User: The target is replication factor A protein 3 from Gymnopilus dilepis: MSQVQSLEKSTRVNASMLPLFKGKMVRLTGKVVQVDKENGVFIVEASDGGQVAVLDNKNVTVKDPIVEVIGKVIEDNCISMATCVNMGCDLDLKLVNDVVNLIHDPRFFGKIF

The starting design is an 80-residue minibinder: MNKEEFGIDALLIEILALRDISEGLEEIKKDEEEKKEYKEDLKELFKELKKRIEKVSNEKIKKKVIKKFKEIFDEFLEIQ

Backbone model:
């Protein structure tokens, strides 16, 4: 096995999938519904409607209503953020969720994805 | 990110993930049995993604996504 520490593969998920990915890197797209800068936390409504707490120890500026959070799942509904990407305000989260579910279809997950 | 790409972003992320997989597959192309197995799975994935792309309401974005999507999957089909 290569000694090179590659970036961990990050799997695209919605909120309902987080318990299955505890300890793993994920990508989660959603709408920011609450920001608590004092405690370094913001809440994202994921593409399936579930609420996810994001720990932001870098105190990044959340500028857009829709973001992609890349980070490690540390609890059933909590991600420790590594990166946050602004995604604008017009992204169709229902379509995002449909594609997330397709990625996890057993026909494709663990093979292509 | 410009407005033209907003409806594309979720689909582009998924298409870029497929491109990343394609690049990884090129590194393991030496196993003909695996290439054959992935080819059928990719055809099925292409059908499913096309159904989702047809739901995109902005026709300009839809056409752009379809064009990029076809480029990625044509590359896969050419490797057998």
């Amino acid at each position: 096995m290569s000694q090179v520490q590659s970036l961990e593969k990050s799997t695209r998920v919605n909120a309902s999938m987080l318990p299955l990915f505890k300890g793993k890197m994920v990508r989660l797209t959603g709408k920011v519904v609450q920001v608590d800068k004092e405690n370094g936390v913001f809440i994202v409504e994921a593409s399936d409607g579930g609420q996810v707490a994001v720990l932001d120890n870098k105190n990044v500026t959340v500028k857009d209503p829709i973001v992609e959070v890349i980070g490690k799942v540390i609890e059933d509904n909590c991600i420790s953020m590594a990166t946050c990407v602004n995604m604008g305000c017009d992204l169709d989260l229902k379509l995002v969720n449909d594609v997330v579910n397709l990625i996890h279809d057993p026909r494709f997950f663990g093979k292509i994805f | 990110m410009n407005k033209e790409e907003f409806g594309i972003d979720a689909l582009l992320i998924e298409i870029l993930a497929l491109r990343d997989i394609s690049e990884g597959l090129e590194e393991i192309k030496k196993d003909e049995e695996e290439k054959k197995e992935y080819k059928e799975d990719l055809k099925e994935l292409f059908k499913e993604l096309k159904k989702r792309i047809e739901k995109v309401s902005n026709e300009k974005i839809k056409k752009k996504v379809i064009k990029k999507f076809k480029e990625i999957f044509d590359e896969f089909l050419e490797i057998q």

What is the site like?

Reply: Target L95, V99 and L102 form a hydrophobic helical face, joined by F108, I112 and F113 on a loop and bordered by charged D98, R107 and K111. The binder meets it mainly with helix 3, helped by helices 1 and 2. All structures and binding effects here come from computation, not measurement. Each mutant is compared with the baseline, the best design so far.

User: Binder I21 touches target I112 and F113, L42 touches I112, E44 touches F108, and E48 lies against L102 and F108 while pairing with R107. Is the effect of I21->V/L42->E/E44->M/E48->Y positive, negative or null?

Reply: Strongly negative, by prediction, with no reliable bound structure. Losing a salt bridge and putting a charge against target I112 could both hurt.

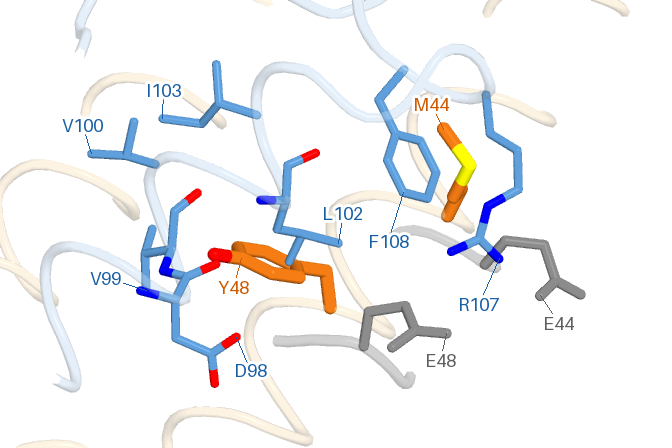
E48->Y and E44->M near target L102, R107 and F108, with old side chains gray, new ones orange and target residues blue. These views use one predicted model apiece and draw its polar contacts as dashes; the discussion ignores those that don't recur across predictions.

User: What is the expected effect of E44->F/E48->D, at those two helix 3 glutamates beside target F108?

Reply: Binding is expected to diminish greatly, and the pose becomes uncertain. Aspartate keeps the charge but may be too short to reach target R107, though F44 could also be responsible.

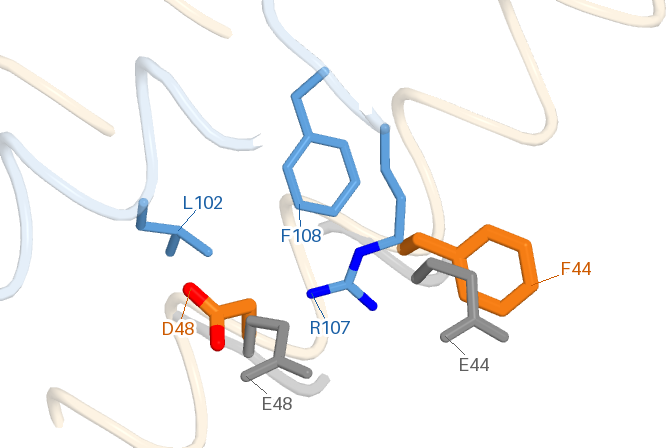
E48->D and E44->F beside target L102, R107 and F108.

User: Binder A10 touches target L91, and D41 pairs with K111 and touches I112. What happens with A10->S/D41->N?

Reply: Binding probably deteriorates, and no dependable pose emerges. Asparagine cannot form the salt bridge, and serine is less suited to a leucine neighbor.

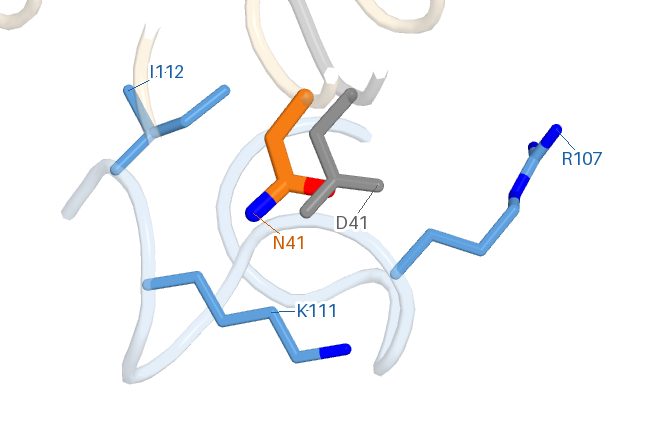
D41->N with target R107, K111 and I112.

User: Binder L11 rests on target L95, and L45 sits among L102, F108, I112 and F113. Might L11->V/L45->I bind more poorly?

Reply: Yes, much poorer binding is expected, with no clear docking. Both replacements are hydrophobic but branch near the backbone, which may spoil the fit and favors helices less.

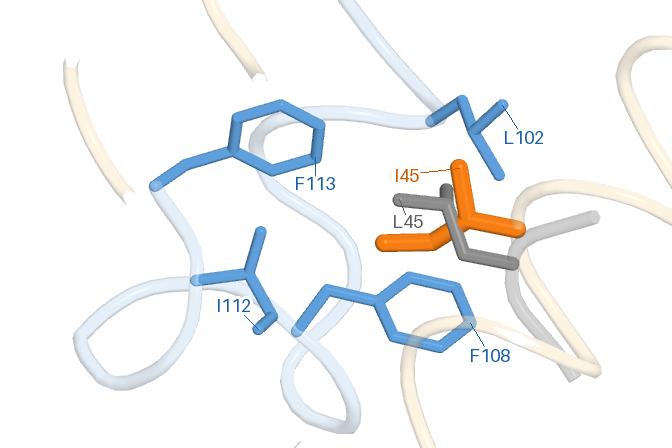
L45->I among target L102, F108, I112 and F113.

User: Is L11->T/I21->P/Y38->D/L45->A an upgrade? It changes those two leucines, I21 on target I112 and F113, and Y38 on target K111.

Reply: No, a large predicted downgrade, without a trustworthy pose. Alanine probably leaves a cavity, and proline may disrupt helix 2.

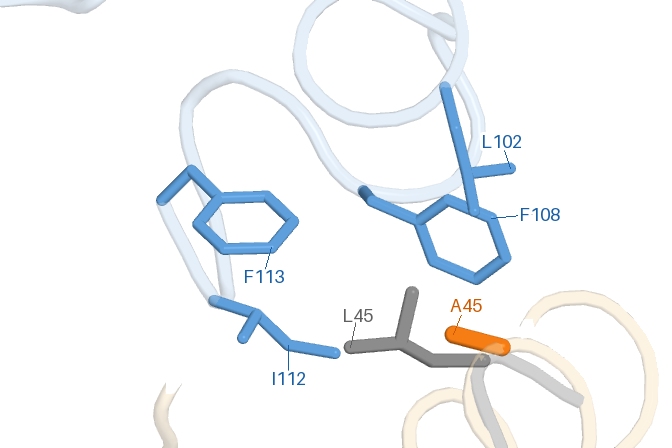
L45->A with target L102, F108, I112 and F113.

User: Binder F6, in a loop, touches target G88, and E48 pairs with R107. Should I prioritize F6->W/E48->R?

Reply: No, predicted binding falls, and the binder's placement is unresolved. Reversing the charge beside target R107 plausibly causes repulsion, though the tryptophan's share is unknown.

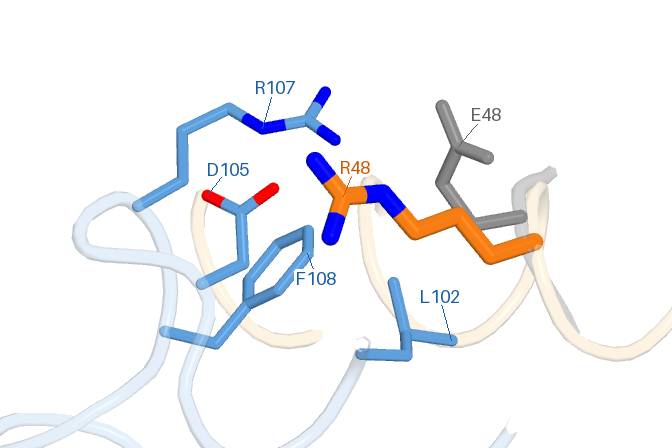
E48->R near target L102, D105, R107 and F108.

User: Binder E14, on helix 1, touches target V99. Does E14->R/E48->D, which also alters the partner of target R107, have a positive, negative or null effect?

Reply: The prediction is strongly negative, with no settled pose. Both mutants carrying D48 fare badly, so R14 need not be the cause.

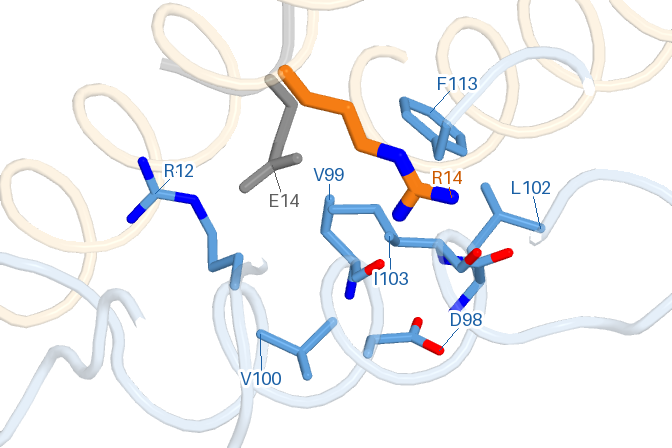
E14->R with target R12, D98, V99 and L102.

User: Binder L12 has no steady contact, while its neighbor E14 lies on target V99. What should I expect from L12->M/E14->F?

Reply: It is expected to enhance binding, and becomes the baseline. M12 reaches target M87, and F14 covers L95 and V99. A ring likely suits that greasy surface better than a carboxylate, but either substitution could supply the gain.

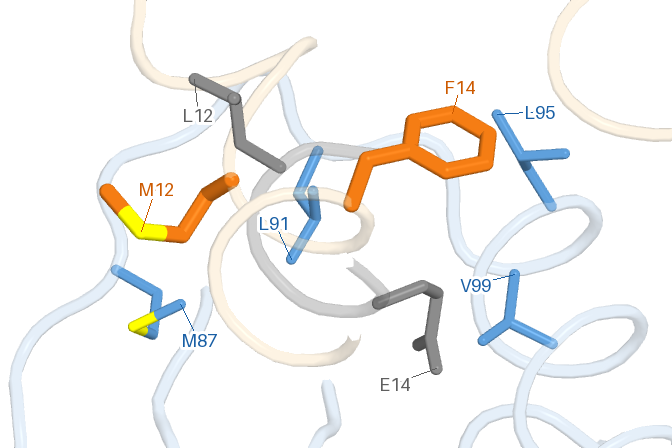
E14->F and L12->M with target M87, L91, L95 and V99.

User: Binder E5 makes no lasting contact, A17 grazes target V99, D20 pairs with R12 and touches F113, and L42 meets I112. What happens with E5->F/A17->G/D20->E/L42->E?

Reply: Binding probably deteriorates sharply, leaving no credible pose. E42 again puts a charge beside target I112, and glycine may loosen the loop after helix 1.

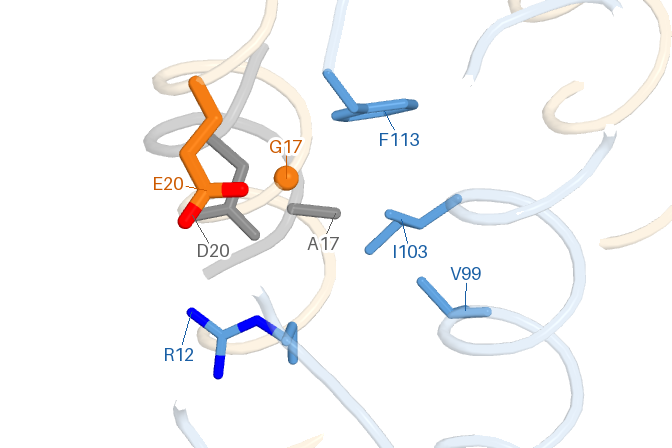
D20->E and A17->G near target R12, V99, I103 and F113.

User: Binder I13 touches target V96 and V99, F14 covers L95 and V99, R19 lies near the like-charged R27, and L42 touches I112. Might I13->Y/F14->R/R19->E/L42->V bind more poorly?

Reply: No, it should bind better, and it is the new baseline. The pose shifts. R14 pairs with target E68, despite nearby R12 and R27, and E19 pairs with target R12. V42 keeps its contact, while Y13 has no steady one. Binder I15 gains target V99, and V56 and V65 gain L95, while M12, L16 and I21 each lose a contact. Better charge matching may explain the gain.

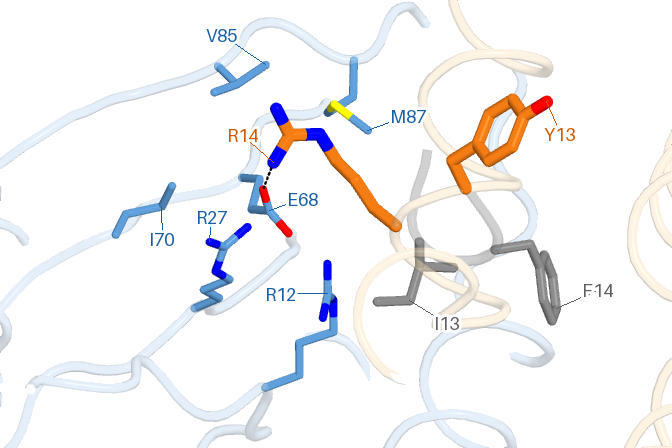
F14->R and I13->Y with target R12, R27, E68 and M87.

User: Binder L11 now touches target M87 and L91, and L45 touches F108, I112 and F113. Is L11->I/L45->E an upgrade?

Reply: No, a steep downgrade is predicted, with no convincing pose. Burying a carboxylate in that hydrophobic cluster is the likelier cause.

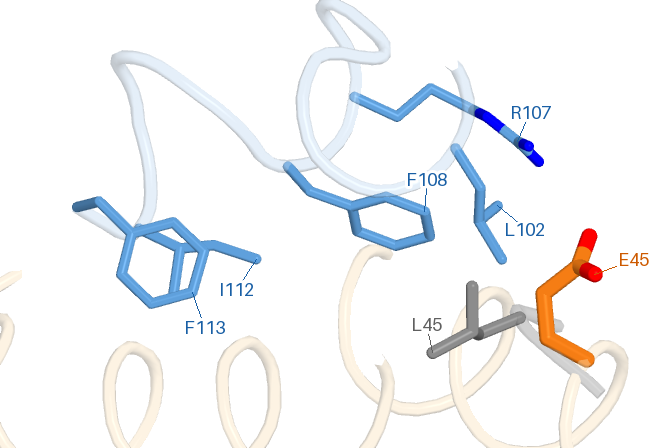
L45->E among target L102, F108, I112 and F113.

User: Binder E26 and E27, on helix 2, make no steady target contact. Should I prioritize E26->I/E27->D?

Reply: No, predicted binding drops. The replacements make no steady contact either, so the interface does not explain it.

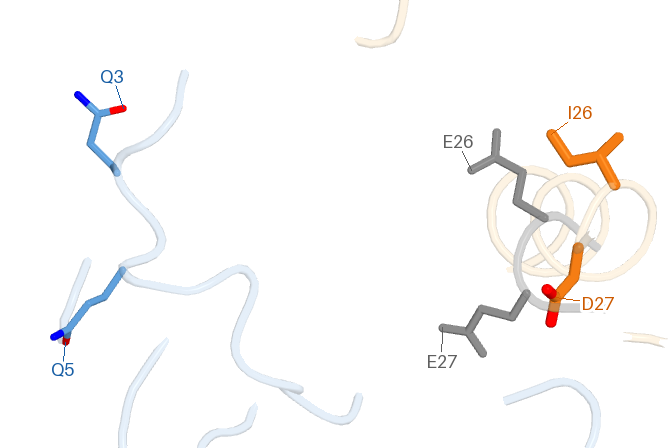
E26->I and E27->D with target Q3 and Q5.

User: Binder D41 touches target I112, and R52 lies against D98 and L102. Which way does D41->W/R52->Y move affinity?

Reply: Far downward, by prediction, and the pose is in doubt. The rings may crowd the interface, and both remove charges complementary to nearby target residues.

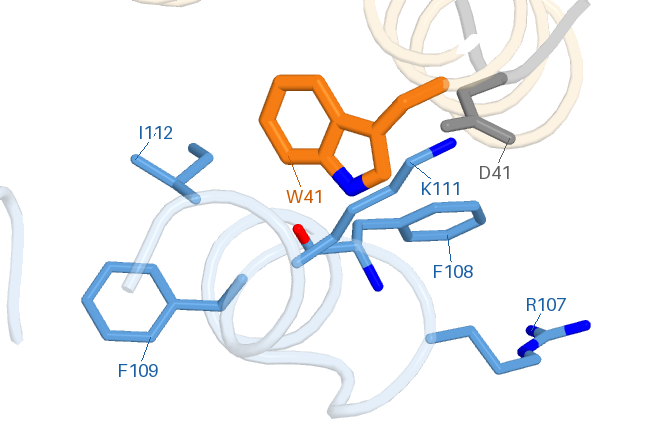
D41->W near target R107, F108, K111 and I112.

User: Binder E19 pairs with target R12, while E26 has no regular partner. What is the expected effect of E19->Q/E26->P?

Reply: Binding is expected to diminish a great deal. Neither new residue holds a contact, the pose shifts, and binder V56 and V65 leave target L95. The lost salt bridge or a proline kink in helix 2 could be responsible.

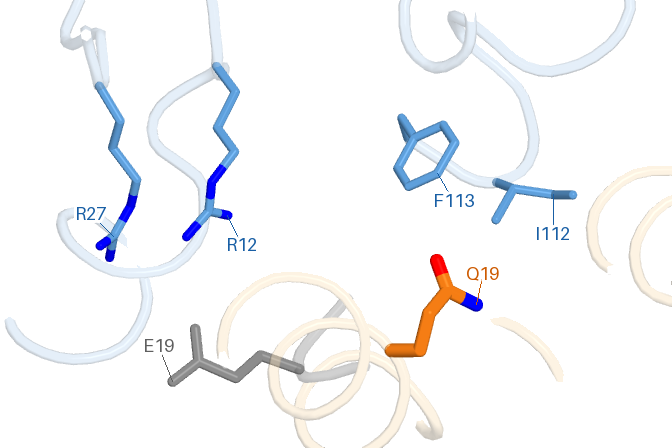
E19->Q with target R12, R27, I112 and F113.

User: Binder I15 touches target L91, V96 and V99, and L49 touches L102. What happens with I15->V/L49->Q?

Reply: Binding probably suffers badly, with no dependable structure. One side chain shrinks and the other turns polar, likely weakening the packing along the target helix.

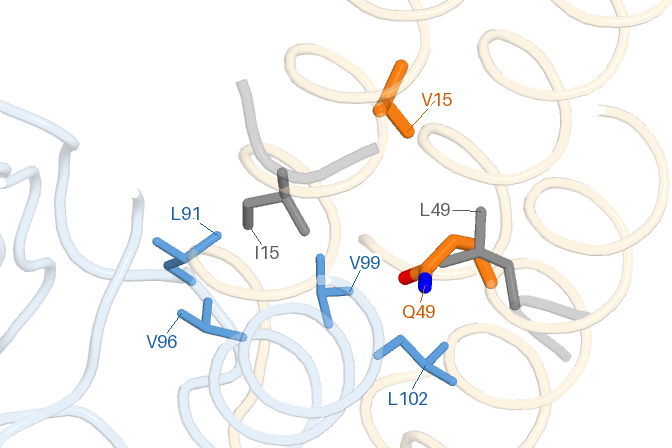
I15->V and L49->Q with target L91, V96, V99 and L102.

User: Binder D41 lies against target I112. Might D41->E alone bind more poorly?

Reply: Yes, far poorer binding is expected, and the docking becomes unreliable. The charge is unchanged, so one extra methylene seems enough to upset the geometry.

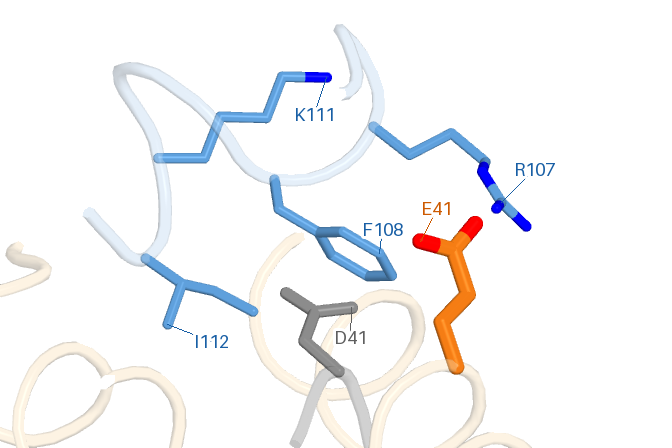
D41->E beside target R107, F108, K111 and I112.

User: Binder E44 pairs with target R107 and touches F108, and L49 touches L102. Is E44->D/L49->W an upgrade?

Reply: Yes, a predicted upgrade, and it becomes the baseline. D44 keeps target F108 but loses the salt bridge, and W49 stays on L102. As the pose shifts, binder L16, I21 and I28 gain target L95, F113 and I112 respectively, while I15 loses V99, and Y38 and D41 lose I112. The larger ring may fill the hydrophobic site better, though it is never tried alone.

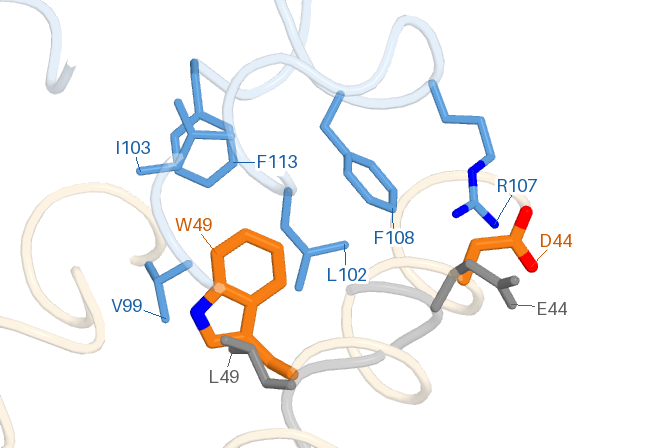
L49->W and E44->D with target V99, L102, R107 and F108.

User: Binder L11 rests on target M87. Should I prioritize L11->R?

Reply: Yes, predicted binding rises, and it is carried forward. R11 still lies against target M87, presumably using its hydrocarbon stem. Elsewhere, binder L25 gains target I112 and D44 gains R107. The benefit may be indirect, since R11 itself shows no new contact.

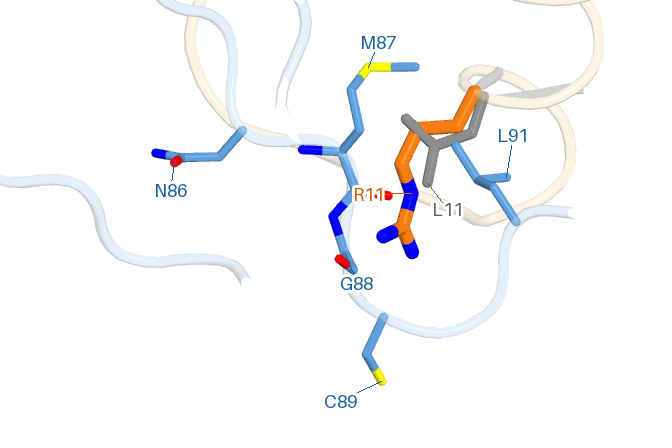
L11->R near target N86, M87, G88 and L91.

User: Which design is best overall?

Reply: That last mutant, predicted to bind far better than the start and with a confidently modelled interface. It carries L11->R/L12->M/I13->Y/E14->R/R19->E/L42->V/E44->D/L49->W.

Its sequence is: MNKEEFGIDARMYRILALEDISEGLEEIKKDEEEKKEYKEDVKDLFKEWKKRIEKVSNEKIKKKVIKKFKEIFDEFLEIQ

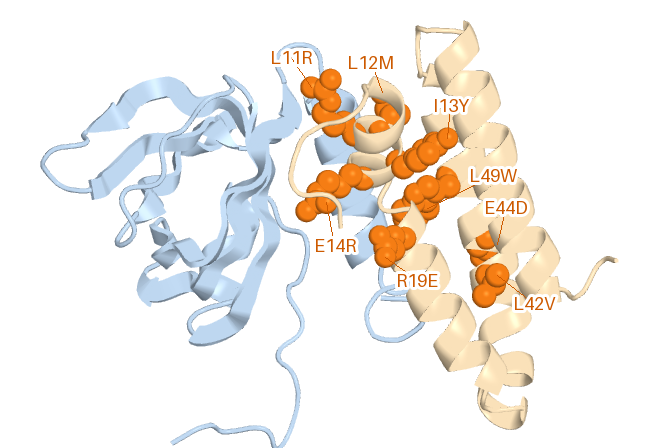
The final complex, with the target pale blue, the binder pale orange and side chains that differ from the start as orange spheres.

User: What does this target want from a binder?

Reply: The predictions favor a hydrophobic center with matched charges around it. In the final model, binder L45 meets target F108, I112 and F113, and the broad W49 spans V99, L102, I103, F108 and F113. Aliphatic side chains at binder 21, 25, 28 and 42 cover target I112 and F113, while I15 and L16 cover L91, L95 and V96.

At the rim, binder acids face target bases: D20 with R12, D41 with K111, and D44 and E48 with R107. Binder R14 and K55 pair with target E68 and D98, and the long stems of R11 and R52 lie on target M87 and on L95 and L102.

The predictions argue against lengthening D41 and, less firmly because those substitutions come in groups, against replacing L45 or E48, putting acids at 42, making 49 polar, or placing proline in helix 2.